Side-chain swaps in a nanobody against UreE

The target is urease accessory protein UreE from Lentisphaerota: MLIEKIIDLTEINDNSSSRKKDTVFLEWYELAKKVLRKTSQYGLDVGIKLPLDSRHLRDGDIIFVSDDLILTVSVNLCKCLSIIWNNPFELAKISYETGNRHAPLFISQNNERELLIPYDPIIFDLFKKQFCHVTEVESRLTRPLSSNIAAHSH

The starting nanobody, numbered sequentially along its chain: EVQLVESGGGLVEAGGSLRLSCVASGLTSLIYAMAWFRQVPGQEREFVSHIDWDDGSTYYADSVKGRFTISRDNAKNAMYLQMNELKPDDTAVYYCAATIPFRQIYRYPEDYHFWGQGTQVTVSS

Predicted complex (target, then binder):
């Protein structure tokens, strides 16, 4: 199966369909890729080849729809650093230190004062010394704290 | 899109009962699971219960087992939470949540894409 676009939800006709629901499992770092080959939960061979101008895949994206099948993307659980900040000063320091090390930073739905980073033992050791609430957790990295990159190019 | 609307929150005395409702609308055939979470301001979102939309399997947090019952009405695209033997510690904003993709585990807030606005439950002593 070849997938060349992400399905817009406005294209889906919800007529009480009895479609089978299948899933492609991705790692968080695979969401930025335009070319992927995966085996779905039910064993489909799935080739993904997105146009260069397409947006990145996101957790929960629908990549195929027919009368009898819907295929979605699920981002796997992974080991993360959880950093809980107590005041805006601490939030600013975490964001700066994370950016200075070129680590990706994510927001959490678990706690409004929680930031997530992919697990890195060097960052873990460093951050435990600087911040009060740094723990190892399991989570899905689905909401990057990415700003509009174009803003700093001009 | 999937939209979720909670109702049934309110004030109740300890030992009392409440029934929360969540009505889903929009692309509801896409939903794989629905859940209840609760949150006290400044704290993390706590998993309460979920129901698998395909096989009807239910799961409960240990803190609510035996007191709370999650259920579904397929005809209404509605999920319910019957809360019995309420305690002051159950005081929180209760959120309905839904997700489209299959997951091996449905207990993390990050598992869910769609969220309601929340309904306040207050248990007085």
């Amino acid at each position: 199966m070849l997938i060349e676009k992400i399905i817009d939800l406005t294209e889906i006709n919800d007529n009480s369909s009895s479609r089978k629901k299948d899933t492609v499992f991705l790692e968080w770092y695979e969401l930025a890729k335009k070319v992927l080959r995966k085996t779905s939960q039910y064993g489909l061979d799935v080739g993904i080849k997105l146009p260069l101008d397409s947006r990145h895949l996101r957790d929960g994206d629908i990549i195929f729809v027919s009368d009898d099948l819907i295929l979605t993307v699920s981002v796997n659980l992974c080991k993360c650093l959880s950093i809980i900040w107590n005041n805006p000063f601490e939030l600013a320091k975490i964001s700066y230190e994370t950016g200075n090390r070129h680590a990706p930073l994510f927001i959490s739905q678990n706690n409004e004062r929680e930031l997530l980073i992919p697990y890195d033992p060097i960052i873990f050791d460093l951050f435990k010394k600087q911040f009060c609430h740094v723990t190892e957790v399991e989570s899905r990295l689905t909401r990057p704290l990415s700003s509009n990159i174009a803003a700093h190019s001009h | 899109e999937v939209q979720l609307v909670e109702s049934g929150g309110g004030l109740v005395e300890a030992g009392g009962s409440l029934r929360l409702s969540c009505v889903a609308s929009g692309l509801t055939s896409l939903i794989y699971a629905m859940a209840w979470f609760r949150q006290v301001p400044g704290q993390e979102r706590e998993f309460v219960s979920h129901i698998d939309w395909d096989d009807g399997s239910t799961y409960y947090a240990d803190s609510v087992k035996g007191r709370f019952t999650i259920s579904r009405d397929n005809a209404k695209n509605a999920m319910y939470l019957q809360m019995n033997e309420l305690k002051p510690d159950d005081t929180a904003v209760y959120y309905c949540a839904a997700t489209i993709p299959f997951r091996q585990i449905y207990r993390y807030p990050e598992d869910y894409h769609f969220w309601g606005q929340g309904t306040q439950v207050t248990v007085s002593s």

Every structure and binding effect here, however plausible, is computed rather than measured.

1. Q: What do Gln104→Ser and Tyr108→Leu do to the starting nanobody? A: Predicted affinity increases, and this variant becomes the template for further swaps. Ser104 grazes target Arg140, where glutamine had no lasting partner. Tyr108 lay against target Leu77 and hydrogen-bonded to Glu138, while leucine only brushes these and Ser139. Binder Ile105 also loses its backbone hydrogen bond to target Arg140, so the contacts do not explain the gain.

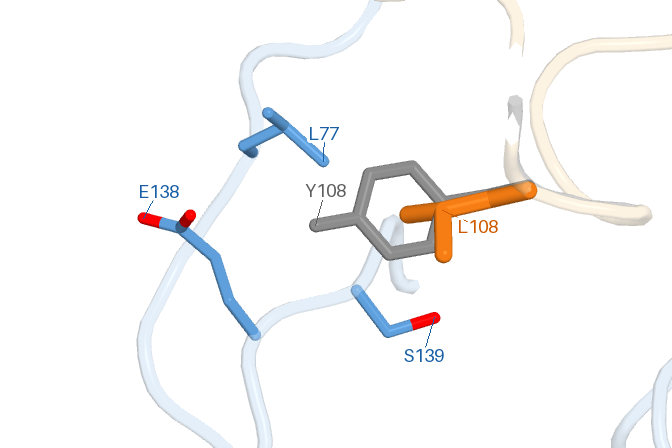
Tyr108→Leu beside target Leu77, Glu138 and Ser139, with the old side chain gray, the new one orange and target residues blue. Only one of the repeated predictions is pictured each time, with dashes for its possible hydrogen bonds; the text counts only contacts that most of the models share.

2. Q: How does the template respond to Tyr32→Asn, Ile105→Glu and Glu110→Ser? A: The swaps are predicted to stabilize the complex, and all are kept. Glu110 hydrogen-bonded to target Ser108 and the Gln109 backbone; serine bonds instead to Ser139 and the Arg140 backbone. Glu105 settles against target Leu77 despite the like charge of nearby Glu138, and position 32 still only skims target Lys21. A short hydroxyl may suit the patch around Ser139, though its contribution is not isolated.

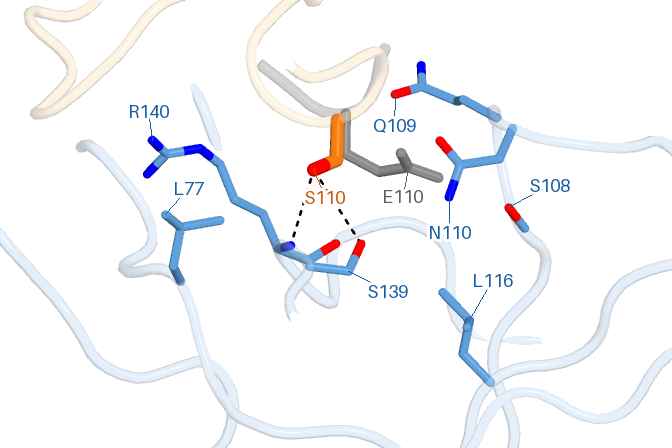
Glu110→Ser among target residues including Ser108, Gln109, Ser139 and Arg140.

3. Q: What happens with Ile100→Tyr, Phe102→Glu and Arg103→Glu? A: Predicted affinity is far lower, and the template stands. The variant cannot be placed reliably on UreE. Previously, Ile100 grazed target Thr72, Phe102 rested on target Thr23, Phe25 and Gln41, and Arg103 formed a salt bridge with target Asp59. Reversing the charge at 103 plausibly turns that attraction into repulsion.

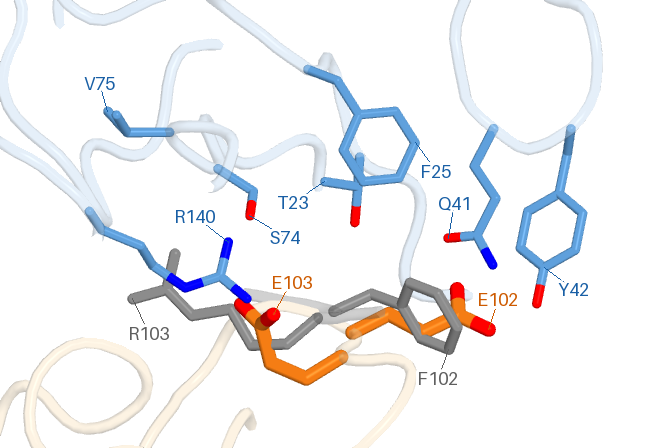
Phe102→Glu and Arg103→Glu laid onto the template's pose, near target Thr23, Phe25, Gln41, Ser74 and Arg140.

4. Q: What about Phe102→Pro with Leu108→Tyr? A: This pair is predicted to be advantageous and joins the template. Proline trades phenylalanine's contacts with target Phe25 and Gln41 for Lys21 and Asp22, keeping Thr23 and the backbone hydrogen bond to Ser74. Its ring restricts the backbone, which may steady the binder's CDR3 loop. The restored Tyr108 lies against target Leu77 and hydrogen-bonds to Glu138, which leucine's side chain cannot do. Either swap could account for the gain.

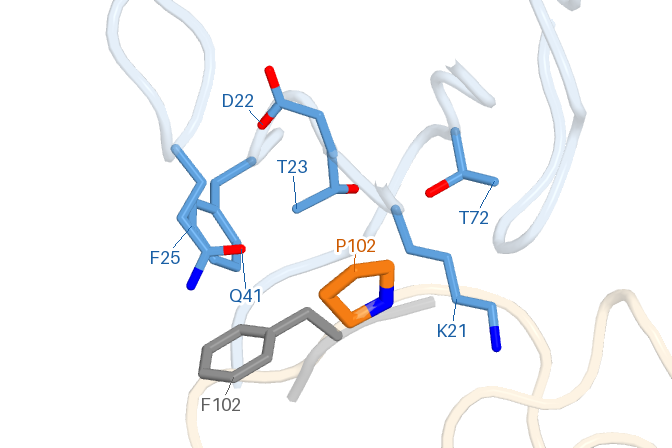
Phe102→Pro with target Lys21, Asp22, Thr23, Phe25 and Gln41.

5. Q: Where do Asn32→Pro and Tyr108→Val lead? A: Predicted affinity decreases, so neither is kept. Pro32 sits more fully against target Lys21 than asparagine did, but Val108 hardly reaches target Leu77 and gives up Glu138. Binder Ser29 and Arg45 also lose backbone hydrogen bonds to target Asp14 and Asn110, respectively. These losses may outweigh the added packing.

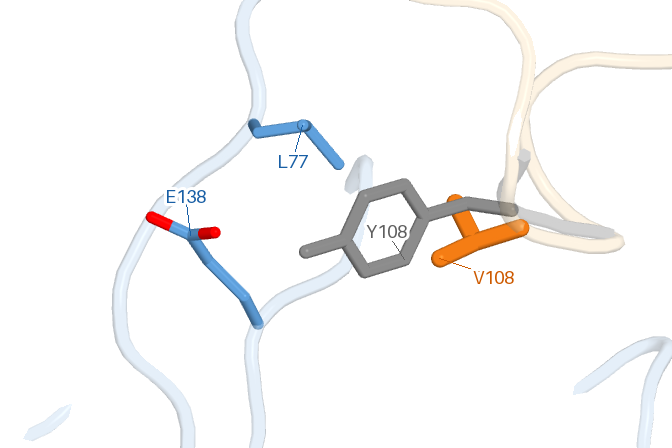
Tyr108→Val next to target Leu77 and Glu138.

6. Q: How do Arg103→Tyr and His113→Tyr fare? A: They are predicted to be severely damaging and are dropped. No dependable binding pose emerges. Both original residues engaged target Asp59, arginine through a salt bridge and histidine through a hydrogen bond. Tyrosine can donate a hydrogen bond, but bulky, neutral rings probably make poor replacements around this carboxylate.

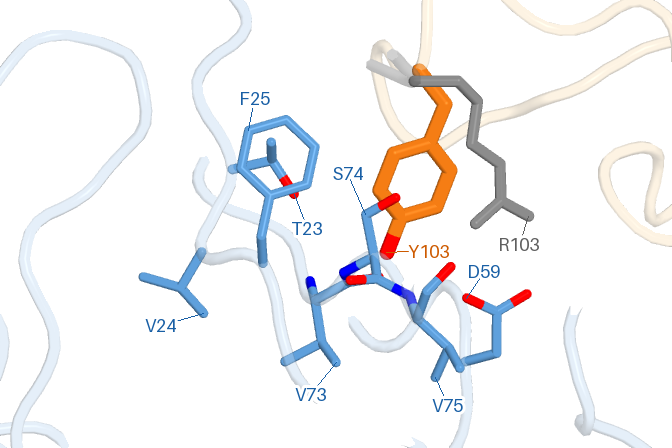
Arg103→Tyr overlaid on the template's pose, with target Phe25, Asp59 and Ser74.

7. Q: What is the effect of Gly26→His, Leu27→Val and Ser104→Phe? A: The trio is predicted to destabilize the complex, leaving the template unchanged. His26, like glycine, only skims target Asp14. Val27 gains a backbone hydrogen bond to that aspartate but loses leucine's contact with target Leu9, while Phe104 presses against target Phe25, which serine merely brushed. The lost hydrophobic contact could matter, but the contacts offer no clear cause.

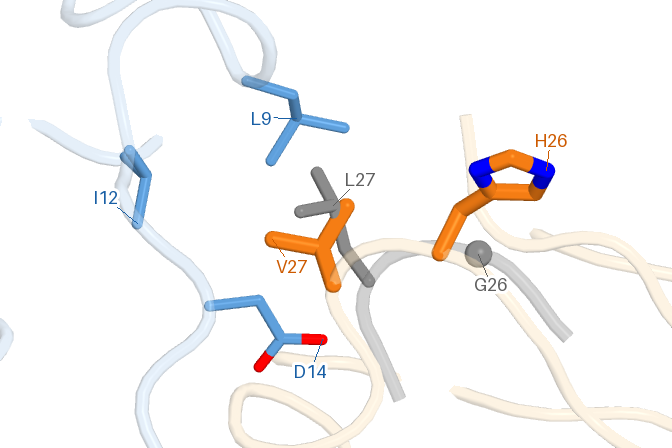
Leu27→Val and Gly26→His near target Leu9, Ile12 and Asp14.

8. Q: What if Asn32→Tyr, Pro102→Phe and Glu105→Ile bring back three starting residues? A: Predicted affinity decreases sharply, and the template stays. Tyr32 leans on target Lys21, and Ile105 makes the same contacts as glutamate. Phe102 reaches target Gln41 but lacks proline's packing along Lys21 to Thr23, and its backbone hydrogen bond moves from target Ser74 to Thr23. Together with trial 4, this suggests a preference for proline at 102, though neither trial tests it alone.

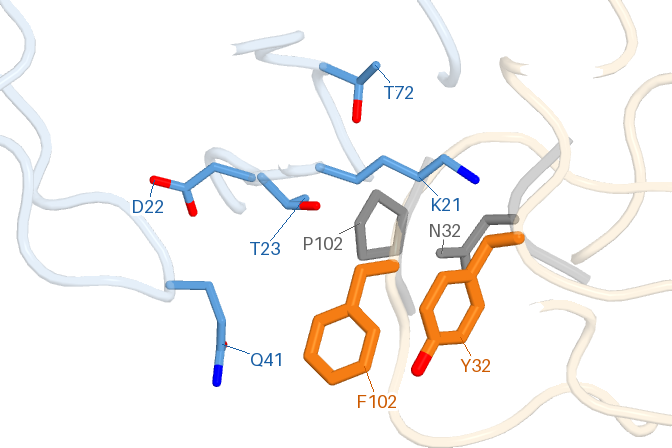
Pro102→Phe and Asn32→Tyr with target Lys21, Asp22, Thr23 and Gln41.

9. Q: What comes of Ser29→Glu and Ile100→Glu? A: Predicted affinity is lower, and both are set aside. Ser29 hydrogen-bonded to target Asp14 through backbone and side chain; glutamate keeps neither bond, perhaps because it is longer and shares the aspartate's charge. Neighboring binder Leu27 also comes away from target Leu9 and Asp14. Glu100 finds no consistent partner, whereas isoleucine lightly touched target Thr72.

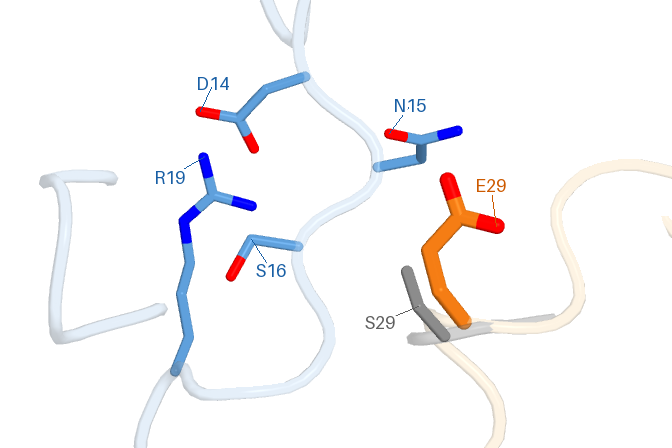
Ser29→Glu beside target Asp14, Asn15, Ser16 and Arg19.

10. Q: How does the complex take Leu27→Tyr and Glu105→Tyr? A: The pair is predicted to be damaging and is not adopted. Tyr27 retains leucine's contacts with target Leu9 and Asp14 and adds hydrogen bonds to both. Tyr105, like glutamate, rests on target Leu77 and bonds through its backbone to Arg140. Nothing in these contacts explains the decline, a reminder that extra hydrogen bonds need not improve a design.

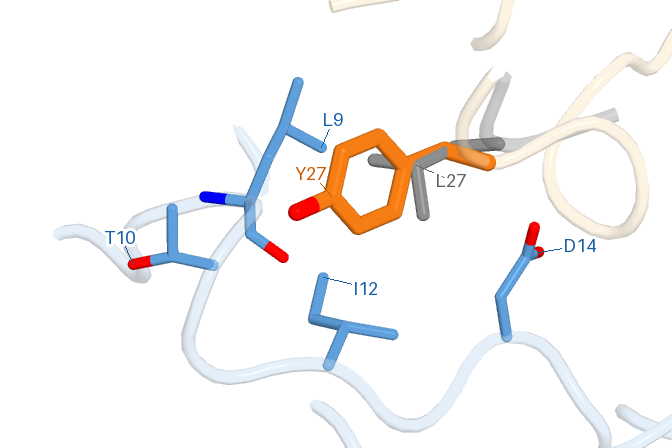
Leu27→Tyr with target Leu9, Thr10, Ile12 and Asp14.

11. Q: What do Glu105→Val and Asp111→Trp bring? A: They are predicted to destabilize the complex greatly, so the template holds. The variant has no trustworthy pose from which to read new contacts. Glu105 lay against target Leu77, and Asp111 formed a salt bridge with target Arg140. Replacing that small anion with a large, neutral ring is a likely cost, although valine may contribute.

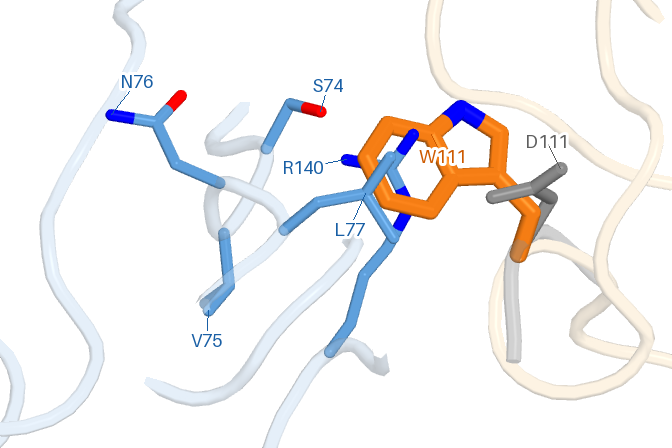
Asp111→Trp placed on the template's pose, near target Ser74, Leu77 and Arg140.

12. Q: What follows from Asp54→Ser and Arg103→Gly? A: Predicted affinity is much lower, and the swaps are discarded. How this variant would sit on UreE is uncertain. Each swap removes a salt bridge: Asp54 paired with target Lys21, and Arg103 with target Asp59. Glycine also lacks the side chain that hydrogen-bonded to target Ser74, and it may loosen the loop.

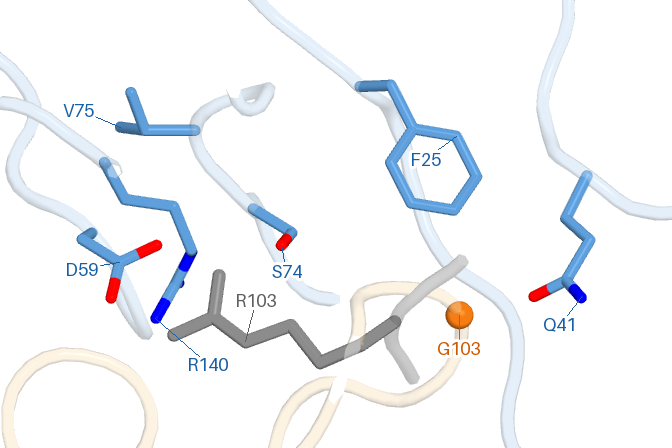
Arg103→Gly amid target Phe25, Asp59, Ser74 and Arg140.

13. Q: How do Gly26→Tyr, Ser29→Tyr and Pro109→Thr compare with the template? A: They are predicted to be tolerated, with about the same affinity, and are not carried forward. Tyr26 finds no stable contact. Tyr29 exchanges serine's hydrogen bonds to target Asp14 for one to the Ile12 backbone, and lies along Ile12 to Asp14. Thr109 keeps proline's contacts with target Gln109 and Asn110 and bonds to the latter's backbone. Gains and losses appear to balance.

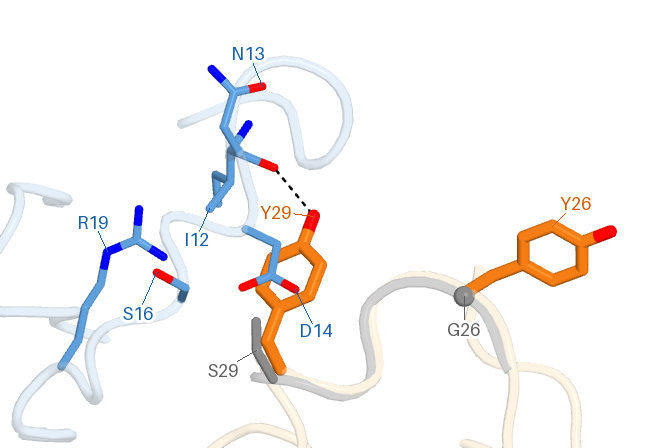
Ser29→Tyr and Gly26→Tyr near target Ile12, Asn13 and Asp14.

14. Q: And Leu27→Tyr combined with Ser110→Val? A: Predicted affinity is essentially unchanged, so the template remains. Tyr27 again covers target Leu9 and Asp14, adding a backbone hydrogen bond to Asp14. Valine fits against target Ser139 and Arg140 without serine's hydrogen bonds. Those bonds may be dispensable if the side chain stays compact, or the tyrosine may offset their loss.

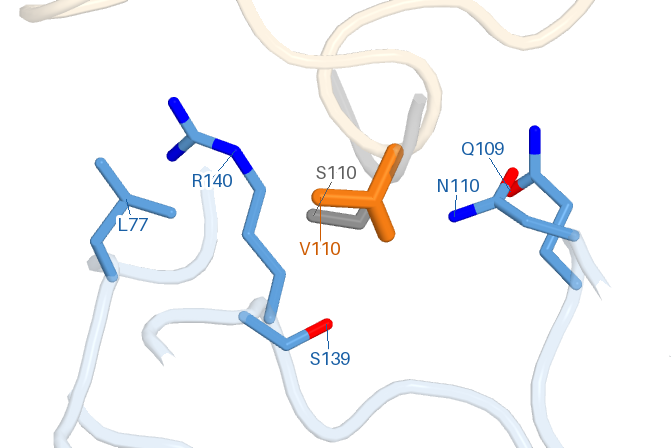
Ser110→Val alongside target Gln109, Ser139 and Arg140.

15. Q: What results from Leu30→Phe, Tyr108→Trp and Ser110→Asp? A: Predicted affinity decreases, and none is retained. Phe30 extends leucine's hydrophobic contacts with target Ile12 and Ile70 to Ile62 and Val65, but binder Leu27 and Ser29 let go of target Asp14. Trp108 keeps target Leu77 and loses Glu138. Asp110 turns from target Ser139 and Arg140 toward Ser108 and Gln109, much like the original glutamate. Any of these shifts could be responsible.

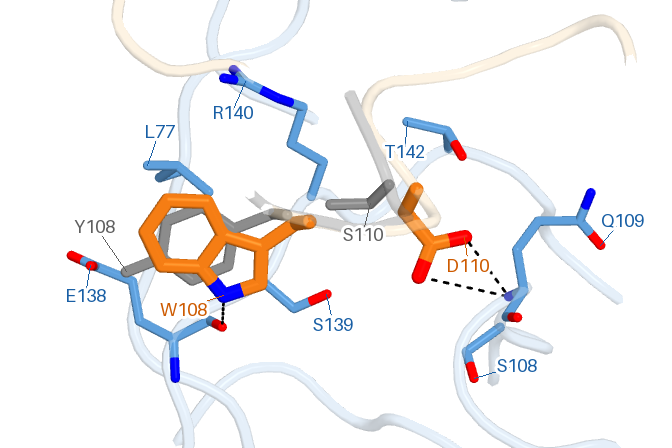
Ser110→Asp and Tyr108→Trp with target Leu77, Ser108, Gln109, Glu138, Ser139 and Arg140.

16. Q: What happens under Pro102→Thr and Asp111→Leu? A: The swaps are predicted to be highly damaging, and the template is kept. The variant settles into no credible pose. Threonine removes the ring that lay along target Lys21 to Thr23, and leucine, though close to aspartate in shape, cannot form a salt bridge with target Arg140. As in trial 11, the lost charge is a suspect, but it does not change alone.

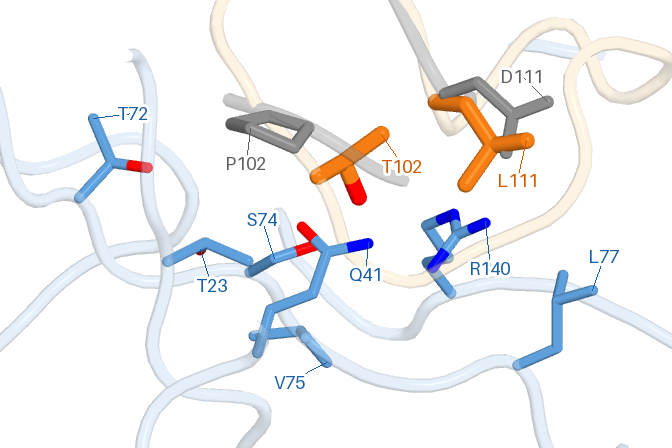
Pro102→Thr and Asp111→Leu superimposed on the template's pose, near target Thr23, Ser74 and Arg140.

The best design overall is the template from trial 4, whose predicted affinity is far higher than the starting nanobody's and whose interface is modelled with confidence. It carries Tyr32→Asn, Phe102→Pro, Gln104→Ser, Ile105→Glu and Glu110→Ser, with position 108 back at its original tyrosine.

Its sequence is: EVQLVESGGGLVEAGGSLRLSCVASGLTSLINAMAWFRQVPGQEREFVSHIDWDDGSTYYADSVKGRFTISRDNAKNAMYLQMNELKPDDTAVYYCAATIPPRSEYRYPSDYHFWGQGTQVTVSS

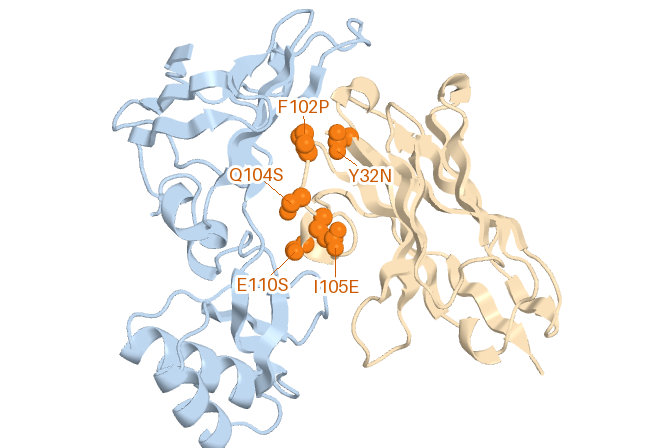
The whole final complex, with UreE pale blue, the nanobody pale orange and side chains that differ from the start as orange spheres.

The predictions favor a binder that matches UreE's charges: positive Arg103 and hydrogen-bonding His113 at target Asp59, acidic Asp111 at target Arg140, and acidic Asp54 at target Lys21. Every trial that replaces one of these has far lower predicted affinity. Because swaps always come in groups, each residue's individual importance remains an inference.

Around those charges, the favored CDR3 has proline at 102, lying along target Lys21 to Thr23 with its backbone bonded to Ser74. Tyrosine at 108 offers a ring for target Leu77 and a hydroxyl for Glu138, although leucine also appears there in an improved design. Position 110 seems to suit a compact residue facing target Ser139 and Arg140. In the binder's CDR1 loop, hydrophobic Leu27 and Leu30 cover target Leu9, Ile12 and Ile70, while a neutral hydrogen-bond donor at 29 meets the target loop around Asp14.

The predictions argue against removing or reversing the paired charges, against an acid at 29 beside target Asp14, and against expecting bulk alone to help: aromatic swaps at 27, 29, 30 and 104 add contacts, yet no variant carrying them raises predicted affinity.